The binder covers a surface of a DUF503 domain-containing protein from a Poribacteria bacterium that is made largely of β-strands, with a helix alongside. One strand, near the C-terminus, mixes acidic and aromatic side chains and offers backbone groups for hydrogen bonding. The binder is a nanobody (VHH), and both chains are numbered sequentially rather than by an antibody scheme. All structures and binding effects here are model predictions, not experimental results.

Target sequence: MVVGICTLYLVLPSGSSLKEKRQVVNSIRDRIKSRYNVSIAEVDNHNSIRQITIGIACVSNSLGHARKIMSNIIEFVGQNYIYETFDYEVEII

Starting nanobody: QVQLQESGGGLVQAGGSLRLSCAVSGIIFSTYQLYWYRQAPGKQRELVAIIHSDGLIIYADSAKGRFTISRDNTKNTVYLQMDNLKPEDTAVYYCNASKKLTPYWGQGTQVTVSS

Computed backbone of the complex, before any changes:
């Protein structure tokens, strides 16, 4: 049994509002949850207007499957949102 | 002190090629995500490409098929190879290095593509 862990870091462009940030966070969470069997939540920077930190976890029987899920999520977010910066960390335990 | 220095910009005819470089110091380069952005006069800055520390590459639609991002962790340098350049590629190109939520920006290098 392996556990895949992904942390996503986004910085939104200057001039974003907290409402716009929450719309982005909700969109990421809802679209990821509908596509993948993962747990997902905003895990830090809740009060920041521009900074988004999202945690994602999955359980799998294979390291390759866990990596593929996380890679697909990273690619989806990277391709489908407007940001100033986009980073992530992946760990499989 | 973190420093990013872009180079390789200039004037080129349409259909030509340029290779941009960005030398980075003051960070553990191999652990950072590297970005190329561009900004044309009167337009918003737009993403061109990202290369992650693990090798994942993401291109904006405008760059796919013509531009190639790469990195050399032994030289602390990120590159943008730009082929088949068009006048609409004319912009200031910026290098960015970021990890988690902390970005560092270069000052930019001008690319001008004449028709």
């Amino acid at each position: 049994m392996v556990v895949g862990i992904c942390t996503l870091y986004l910085v939104l462009p200057s001039g974003s509002s907290l409402k716009e940030k929450r719309q982005v966070v909700n969109s990421i969470r809802d679209r990821i949850k509908s596509r993948y069997n993962v747990s997902i939540a905003e895990v830090d920077n809740h009060n920041s207007i521009r900074q988004i930190t999202i945690g994602i976890a999955c359980v799998s029987n294979s390291l390759g499957h866990a990596r593929k899920i996380m890679s697909n999520i990273i690619e989806f977010v990277g391709q489908n949102y407007i940001y100033e910066t986009f980073d992530y960390e992946v760990e499989i335990i | 002190q973190v420093q990013l220095q872009e180079s390789g910009g200039g004037l080129v005819q349409a259909g030509g090629s340029l290779r941009l470089s960005c030398a980075v110091s003051g960070i553990i380069f191999s652990t950072y995500q590297l970005y190329w952005y561009r900004q044309a006069p009167g337009k918003q800055r737009e993403l061109v490409a990202i290369i992650h520390s693990d090798g994942l590459i993401i291109y904006a639609d405008s760059a796919k098929g013509r531009f190639t991002i790469s990195r050399d962790n032994t030289k602390n340098t990120v590159y943008l190879q730009m082929d088949n350049l068009k006048p609409e590629d004319t912009a200031v190109y910026y290098c960015n290095a970021s990890k988690k939520l902390t970005p560092y920006w270069g000052q930019g290098t001008q690319v001008t593509v004449s028709s």

The starting design is the first lead, and each round makes one mutation in the current lead.

## Round 1: Lys100Gly

Lys100Gly, in CDR3, is predicted to weaken binding. The lysine rests against the target's Tyr9, while its backbone hydrogen-bonds to the target's Asp87. Glycine keeps the backbone bond but has no side chain to cover the aromatic ring, which probably accounts for the loss. Lys100 stays.

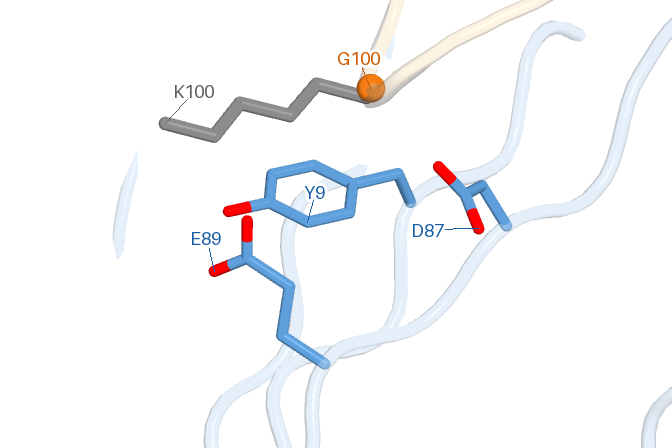
Lys100Gly beside the target's Tyr9, Asp87 and Glu89, with the old side chain in gray, the new in orange and target residues in blue. The close-ups each come from a single predicted structure, whose polar contacts are dashed; the description keeps to bonds found in a majority of the models.

## Round 2: Tyr35Val

Tyr35Val, in CDR1, is predicted to be tolerated, without gain, and is not kept. Valine loses the tyrosine's contact with the target's Thr85 and its hydrogen bond to the Phe86 backbone, and the binder's Leu47 and Ile50 leave the target's Tyr83. New contacts may compensate: the binder's Gln33 takes over the backbone bond, while its Ile58 and Lys100 reach the target's Glu75 and Glu89, respectively.

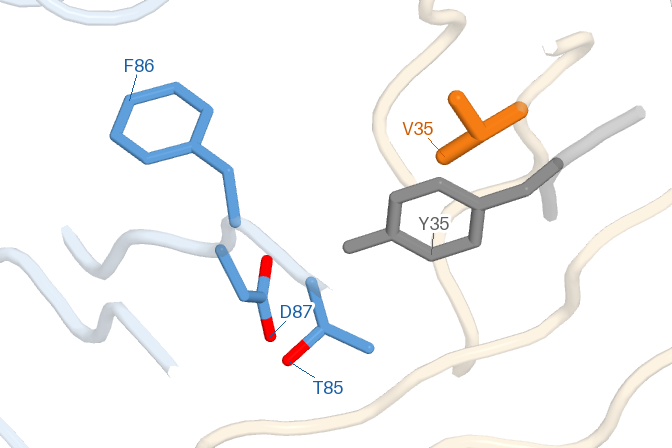
Tyr35Val with the target's Thr85, Phe86 and Asp87.

## Round 3: Lys99Tyr

With Lys99Tyr, in CDR3, the modelled interaction is essentially unchanged. Lysine only grazes the target's Asp87, and tyrosine merely brushes Asp87 and Glu89. The position appears peripheral, and the lysine is retained.

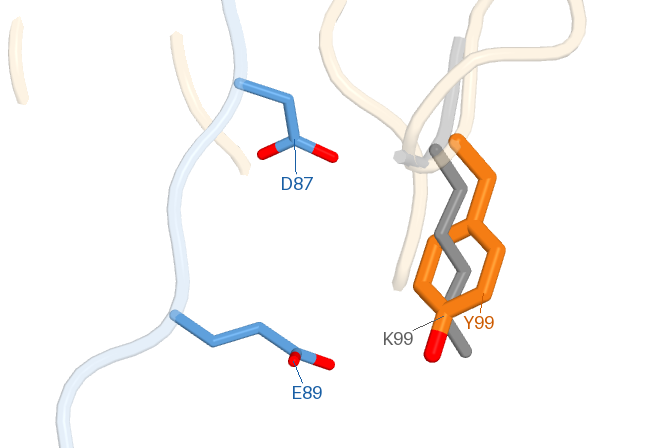
Lys99Tyr near the target's Asp87 and Glu89.

## Round 4: Leu56Arg

The Leu56Arg variant, altered in CDR2, is predicted to bind more tightly and becomes the current lead. Leucine touches only the target's Tyr88. Arginine keeps that contact, hydrogen-bonds to Tyr88 and Ser71, and lies against Ile74 and Glu75 on the helix, forming a salt bridge with the latter. Its long chain and charged tip seem well suited to spanning strand and helix.

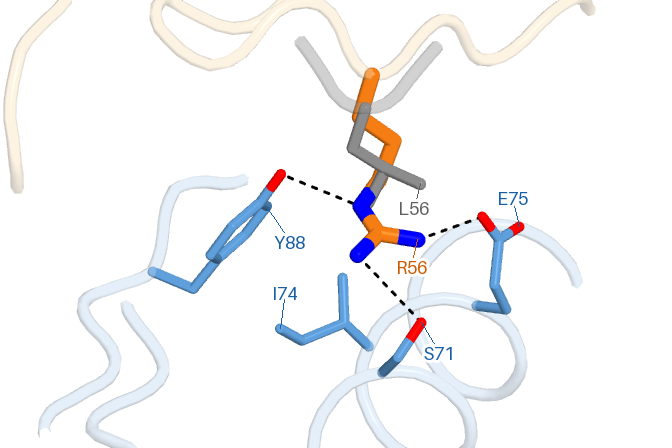
Leu56Arg with the target's Ser71, Ile74, Glu75 and Tyr88.

## Round 5: His52Trp

His52Trp, also in CDR2, is predicted to stabilize the complex and is carried forward. Histidine hydrogen-bonds to the target's Asp87 and touches Tyr88. Tryptophan bonds to the Phe86 backbone instead and lies against both Phe86 and Tyr88, while the binder's Ile58 loses touch with Phe86. The larger ring probably covers this aromatic patch better.

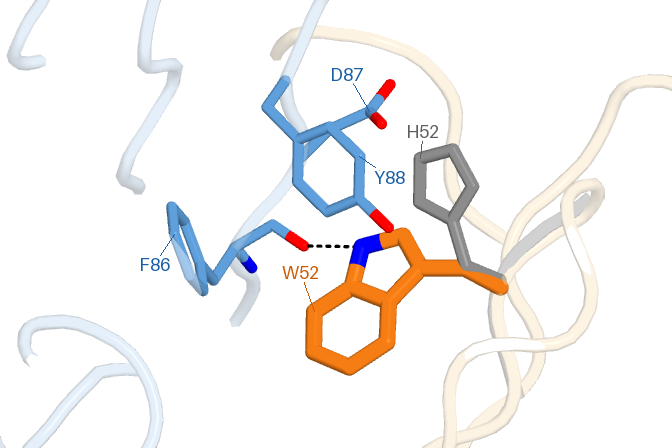
His52Trp with the target's Phe86, Asp87 and Tyr88.

## Round 6: Ser98Leu

Ser98Leu, in CDR3, is predicted to be severely damaging and is discarded. Both side chains sit against the target's Thr85, so the contacts alone do not explain the result. Leucine may be too large for the space.

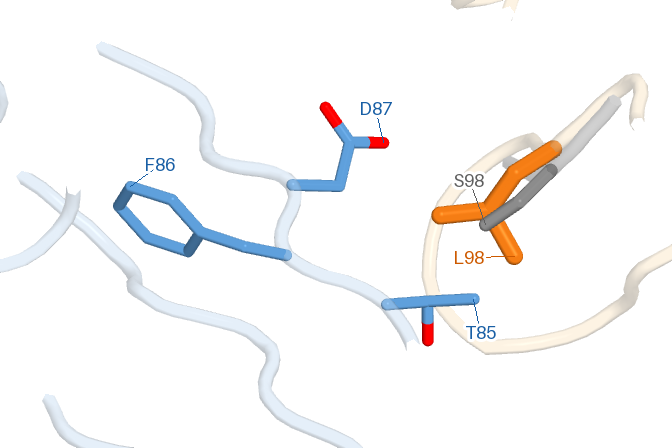
Ser98Leu beside the target's Thr85, Phe86 and Asp87.

## Round 7: Asp54Ile

The modelled interaction gets much weaker with Asp54Ile, in CDR2. Isoleucine still touches the target's Tyr88 but cannot reproduce the aspartate's hydrogen bond to it, and the binder's Arg56 comes away from the target's Ile74. New bonds from the binder's Tyr59 backbone and Lys64 to the target's Gln79 apparently fail to compensate. Asp54 remains.

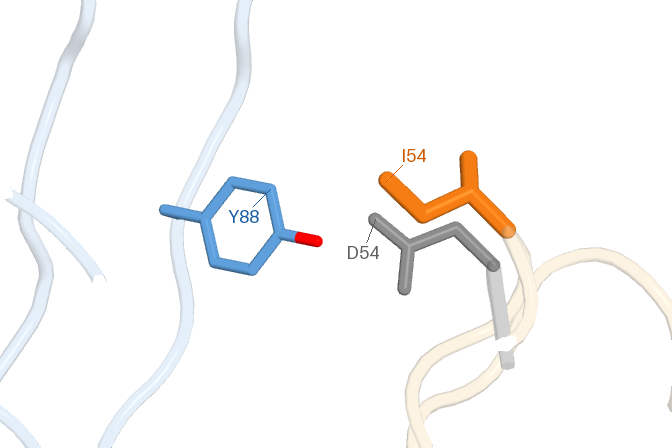
Asp54Ile next to the target's Tyr88.

## Round 8: Ile58Glu

Ile58Glu, in CDR2, is predicted to destabilize the complex greatly and is dropped. Isoleucine lies against Gly78 in the target's helix. The variant cannot be placed reliably, so its contacts are unknown, but repulsion from the target's nearby Glu75 is a plausible cause.

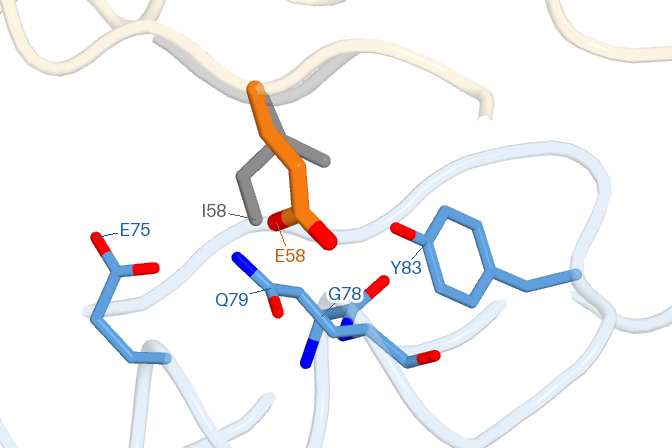
Ile58Glu laid onto the earlier design's pose, with the target's Glu75, Gly78, Gln79 and Tyr83.

## Round 9: Tyr35Arg

Tyr35Arg, in CDR1, is predicted to bind far more weakly and is not adopted. Arginine still meets the target's Thr85, but neither it nor the binder's Trp52 keeps a bond to the Phe86 backbone. The binder's Gln33 picks up that bond, and Trp52 moves to the target's Asp87. The binder's Ile50 and Asp54 also stop lying against the target's Tyr83 and Tyr88, respectively. Since valine is tolerated, burying a charge is a likelier problem than losing the ring.

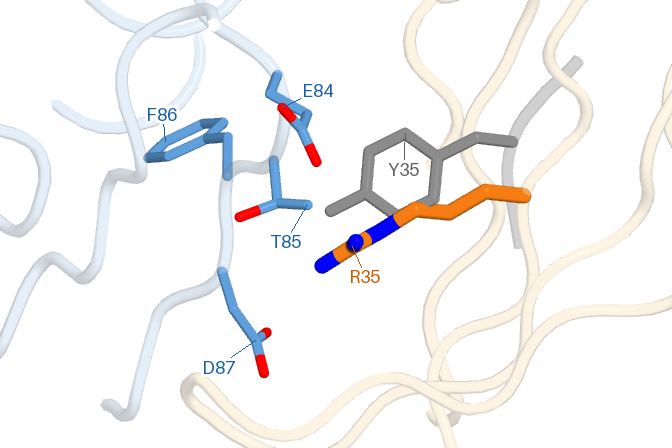
Tyr35Arg with the target's Glu84, Thr85, Phe86 and Asp87.

## Round 10: Gln33Val

Gln33Val, in CDR1, is predicted to be advantageous and joins the current lead. Valine keeps the glutamine's contact with the target's Asp87 but gives up the hydrogen bond to it, so the contacts do not explain the gain. A compact side chain may simply cost less to fix in place than a flexible polar one.

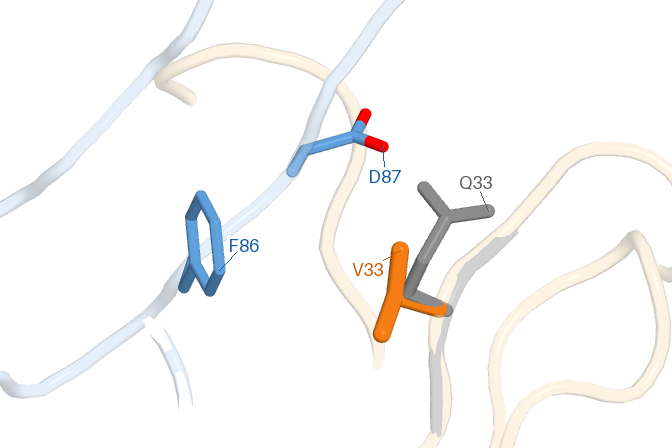
Gln33Val beside the target's Phe86 and Asp87.

## Round 11: Tyr35Glu

Tyr35Glu, in CDR1, is predicted to be highly damaging, and the tyrosine stays. Tyrosine touches the target's Thr85 and bonds to the Phe86 backbone, whereas the variant has no dependable modelled position. Either charge now fares badly here, which suggests a site poorly suited to charged groups. The target's Glu84 and Asp87 may additionally repel glutamate.

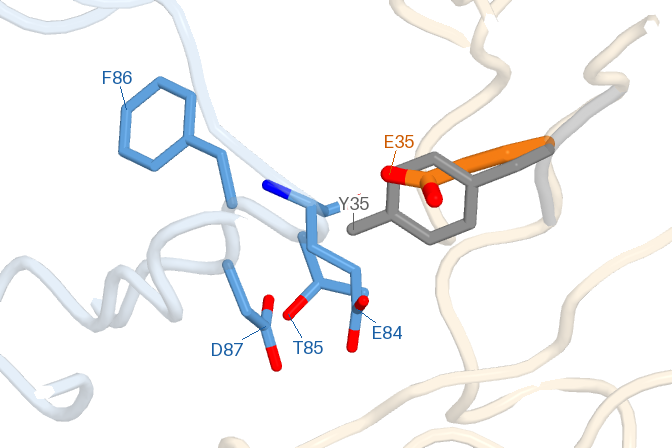
Tyr35Glu laid onto the earlier design's pose, with the target's Glu84, Thr85, Phe86 and Asp87.

## Round 12: Asp54Leu

Asp54Leu, in CDR2, is predicted to weaken binding sharply and is set aside. Leucine loses both the hydrogen bond and the contact with the target's Tyr88, although the binder's Ile58 reaches the target's Glu75. Both hydrophobic replacements lack that bond, which points to a need for the aspartate's polar group.

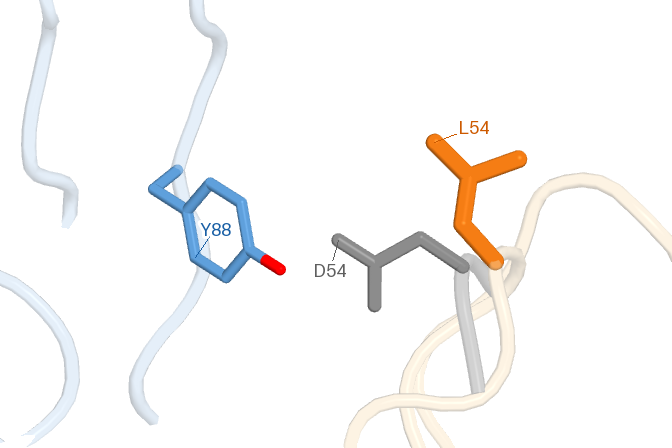
Asp54Leu near the target's Tyr88.

## Round 13: Ile58Ser

Ile58Ser, in CDR2, leaves predicted binding about the same, and the current lead stands. Serine gives up the contact with the target's Gly78 and forms no lasting replacement. That contact therefore seems dispensable, and the glutamate result more likely reflects the added charge.

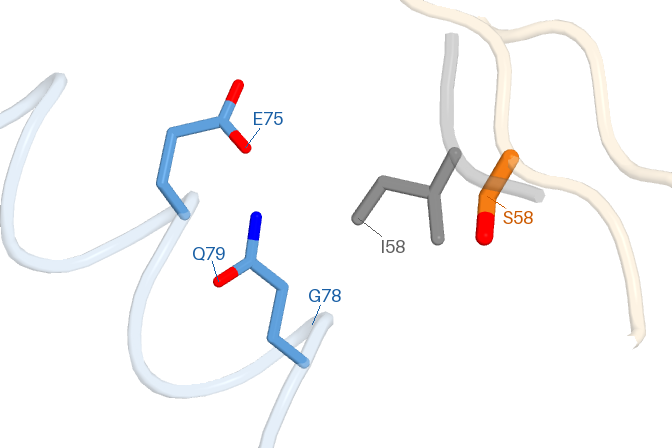
Ile58Ser with the target's Glu75, Gly78 and Gln79.

## Round 14: Tyr59His

Tyr59His, in CDR2, is predicted to be neutral and is not retained. Neither side chain makes lasting contact with the target, consistent with a position outside the interface.

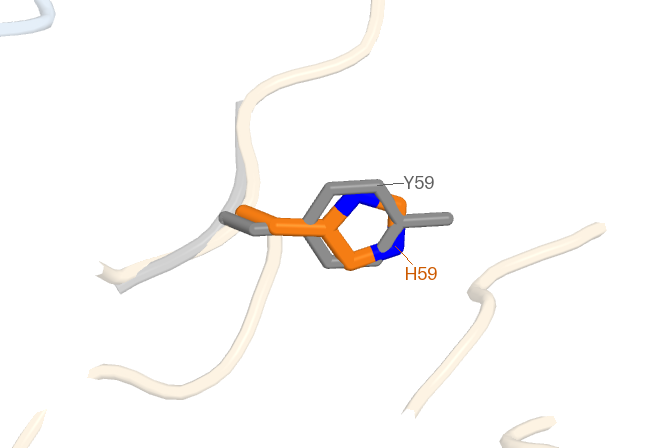
Tyr59His, with no target residue close enough to be drawn.

## Round 15: Ser98Asp

Ser98Asp, in CDR3, is predicted to destabilize the complex severely, so serine stays. Serine sits against the target's Thr85, but the variant's position is too uncertain to assign contacts. Aspartate adds both bulk and negative charge beside an acidic strand, and either could be responsible.

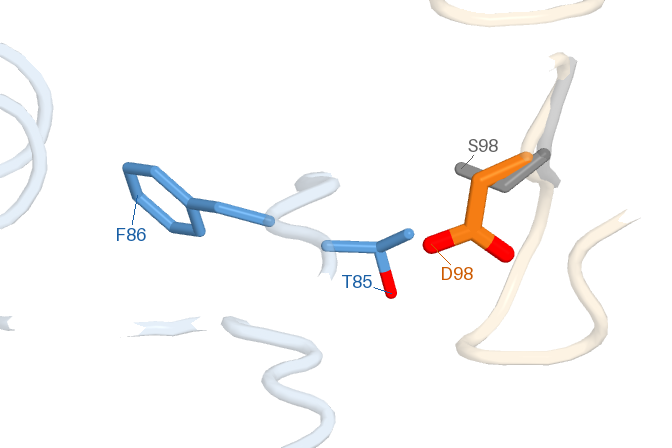
Ser98Asp laid onto the earlier design's pose, with the target's Thr85 and Phe86.

## Round 16: Ser98Leu

Ser98Leu, now made in a lead carrying Val33, again weakens the modelled interaction, though less drastically, and is discarded. Leucine keeps the contact with the target's Thr85, but the binder's Trp52 trades its bond to the target's Phe86 backbone for one to Asp87. The binder's Asp54 and Leu101 also ease away from the target's Tyr88 and Val11, respectively. Such scattered changes suggest that extra bulk shifts the fit.

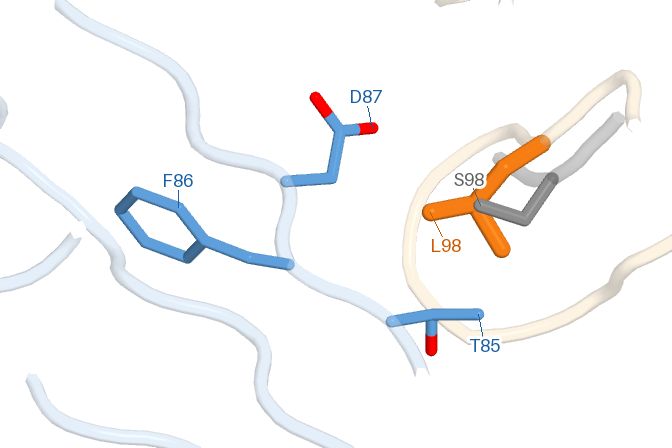
Ser98Leu in the Val33 background, with the target's Thr85, Phe86 and Asp87.

## Round 17: Ser98His

The Ser98His variant is predicted to bind much more weakly and is dropped. Histidine keeps the contact with the target's Thr85 and even adds a hydrogen bond to it, but the binder's Leu101 loses the target's Val11. Hydrophobic, acidic and aromatic replacements are all larger than serine, making limited room the simplest common explanation.

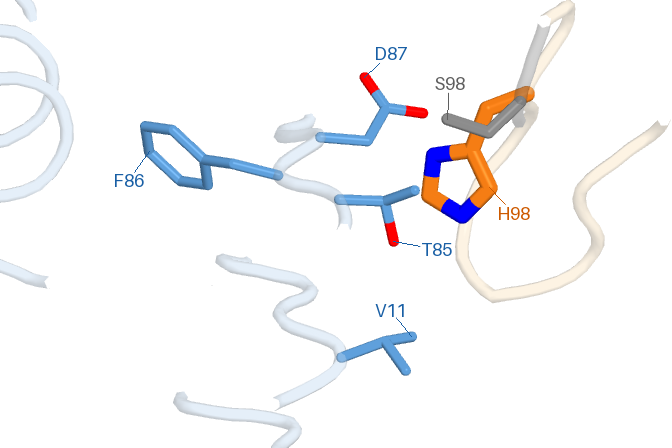
Ser98His with the target's Val11, Thr85, Phe86 and Asp87.

## Round 18: Leu101Trp

Leu101Trp, in CDR3, is predicted to be tolerated but no better, and leucine is kept. Tryptophan preserves the contacts with the target's Tyr9, Val11 and Gln51, extends to Asn45 and Thr53, and hydrogen-bonds to Thr53. There appears to be room here, although the contacts do not explain why filling it brings no benefit.

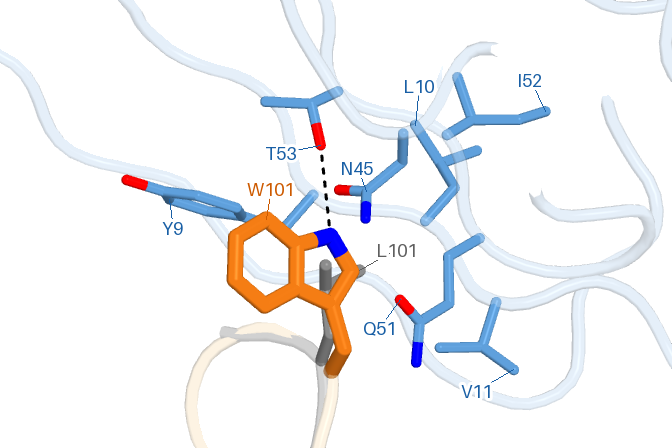
Leu101Trp with the target's Tyr9, Val11, Asn45, Gln51 and Thr53.

## Round 19: Asn96His

With Asn96His, in CDR3, the modelled interaction gets stronger, and the variant becomes the current lead. Asparagine only skims the target's Thr85, whereas histidine rests against Glu84 and Thr85 and bonds to the Glu84 backbone. The binder's framework also engages further, with Tyr37 bonding to the backbone of the target's Tyr83 and Leu47 touching that residue. The binder's Arg56 settles against the target's Ser71. The ring probably fills a gap and seats the nanobody more closely.

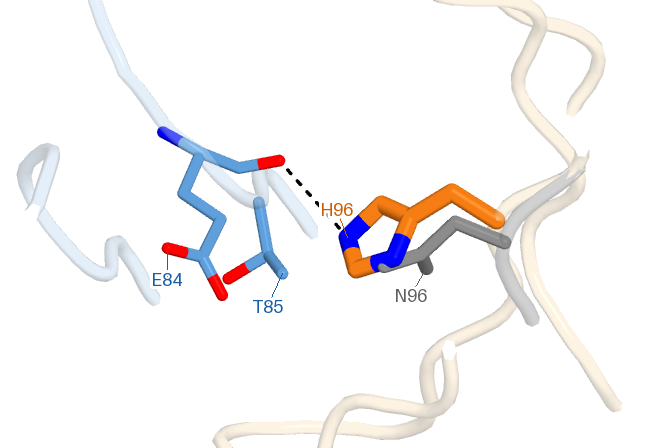
Asn96His with the target's Glu84 and Thr85.

## What the target asks of a binder

The best design combines Gln33Val, His52Trp, Leu56Arg and Asn96His. It is predicted to bind far more tightly than the starting nanobody, with a confidently modelled interface.

Final nanobody: QVQLQESGGGLVQAGGSLRLSCAVSGIIFSTYVLYWYRQAPGKQRELVAIIWSDGRIIYADSAKGRFTISRDNTKNTVYLQMDNLKPEDTAVYYCHASKKLTPYWGQGTQVTVSS

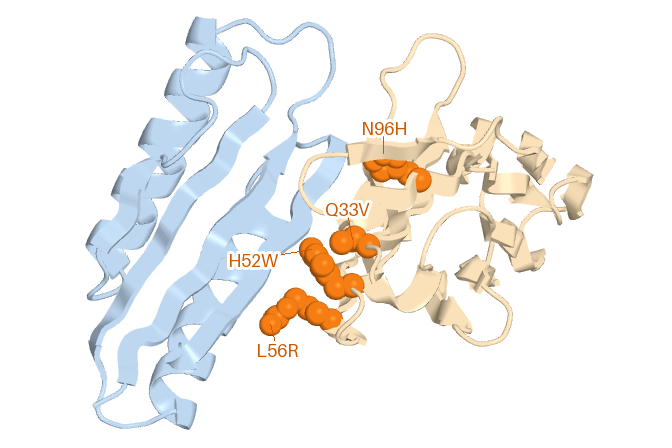
The final complex, with the target in pale blue, the binder in pale orange and side chains that differ from the start as orange spheres.

The predictions favor a binder that follows the target from Tyr83 to Tyr88 and hydrogen-bonds to its backbone, here through Tyr35, Tyr37, Trp52 and His96. Around the target's Phe86 and Tyr88, they favor a large aromatic at binder position 52, a hydrogen-bonding aspartate at 54, and an arginine at 56 that reaches the target's Glu75. Compact valine suits binder position 33, histidine suits 96, and small serine suits 98. The binder's Lys100 is worth keeping against the target's Tyr9, and in the final model it also forms a salt bridge with the target's Glu89. Binder position 101 accepts either leucine or tryptophan, and the changes tried at 59 and 99 matter little.

The predictions disfavor either charge at binder position 35, aliphatic replacements at 54, glutamate at 58, larger side chains at 98 and glycine at 100. Added contacts alone are no guarantee of tighter predicted binding, since each side chain must also suit the space and charge around it.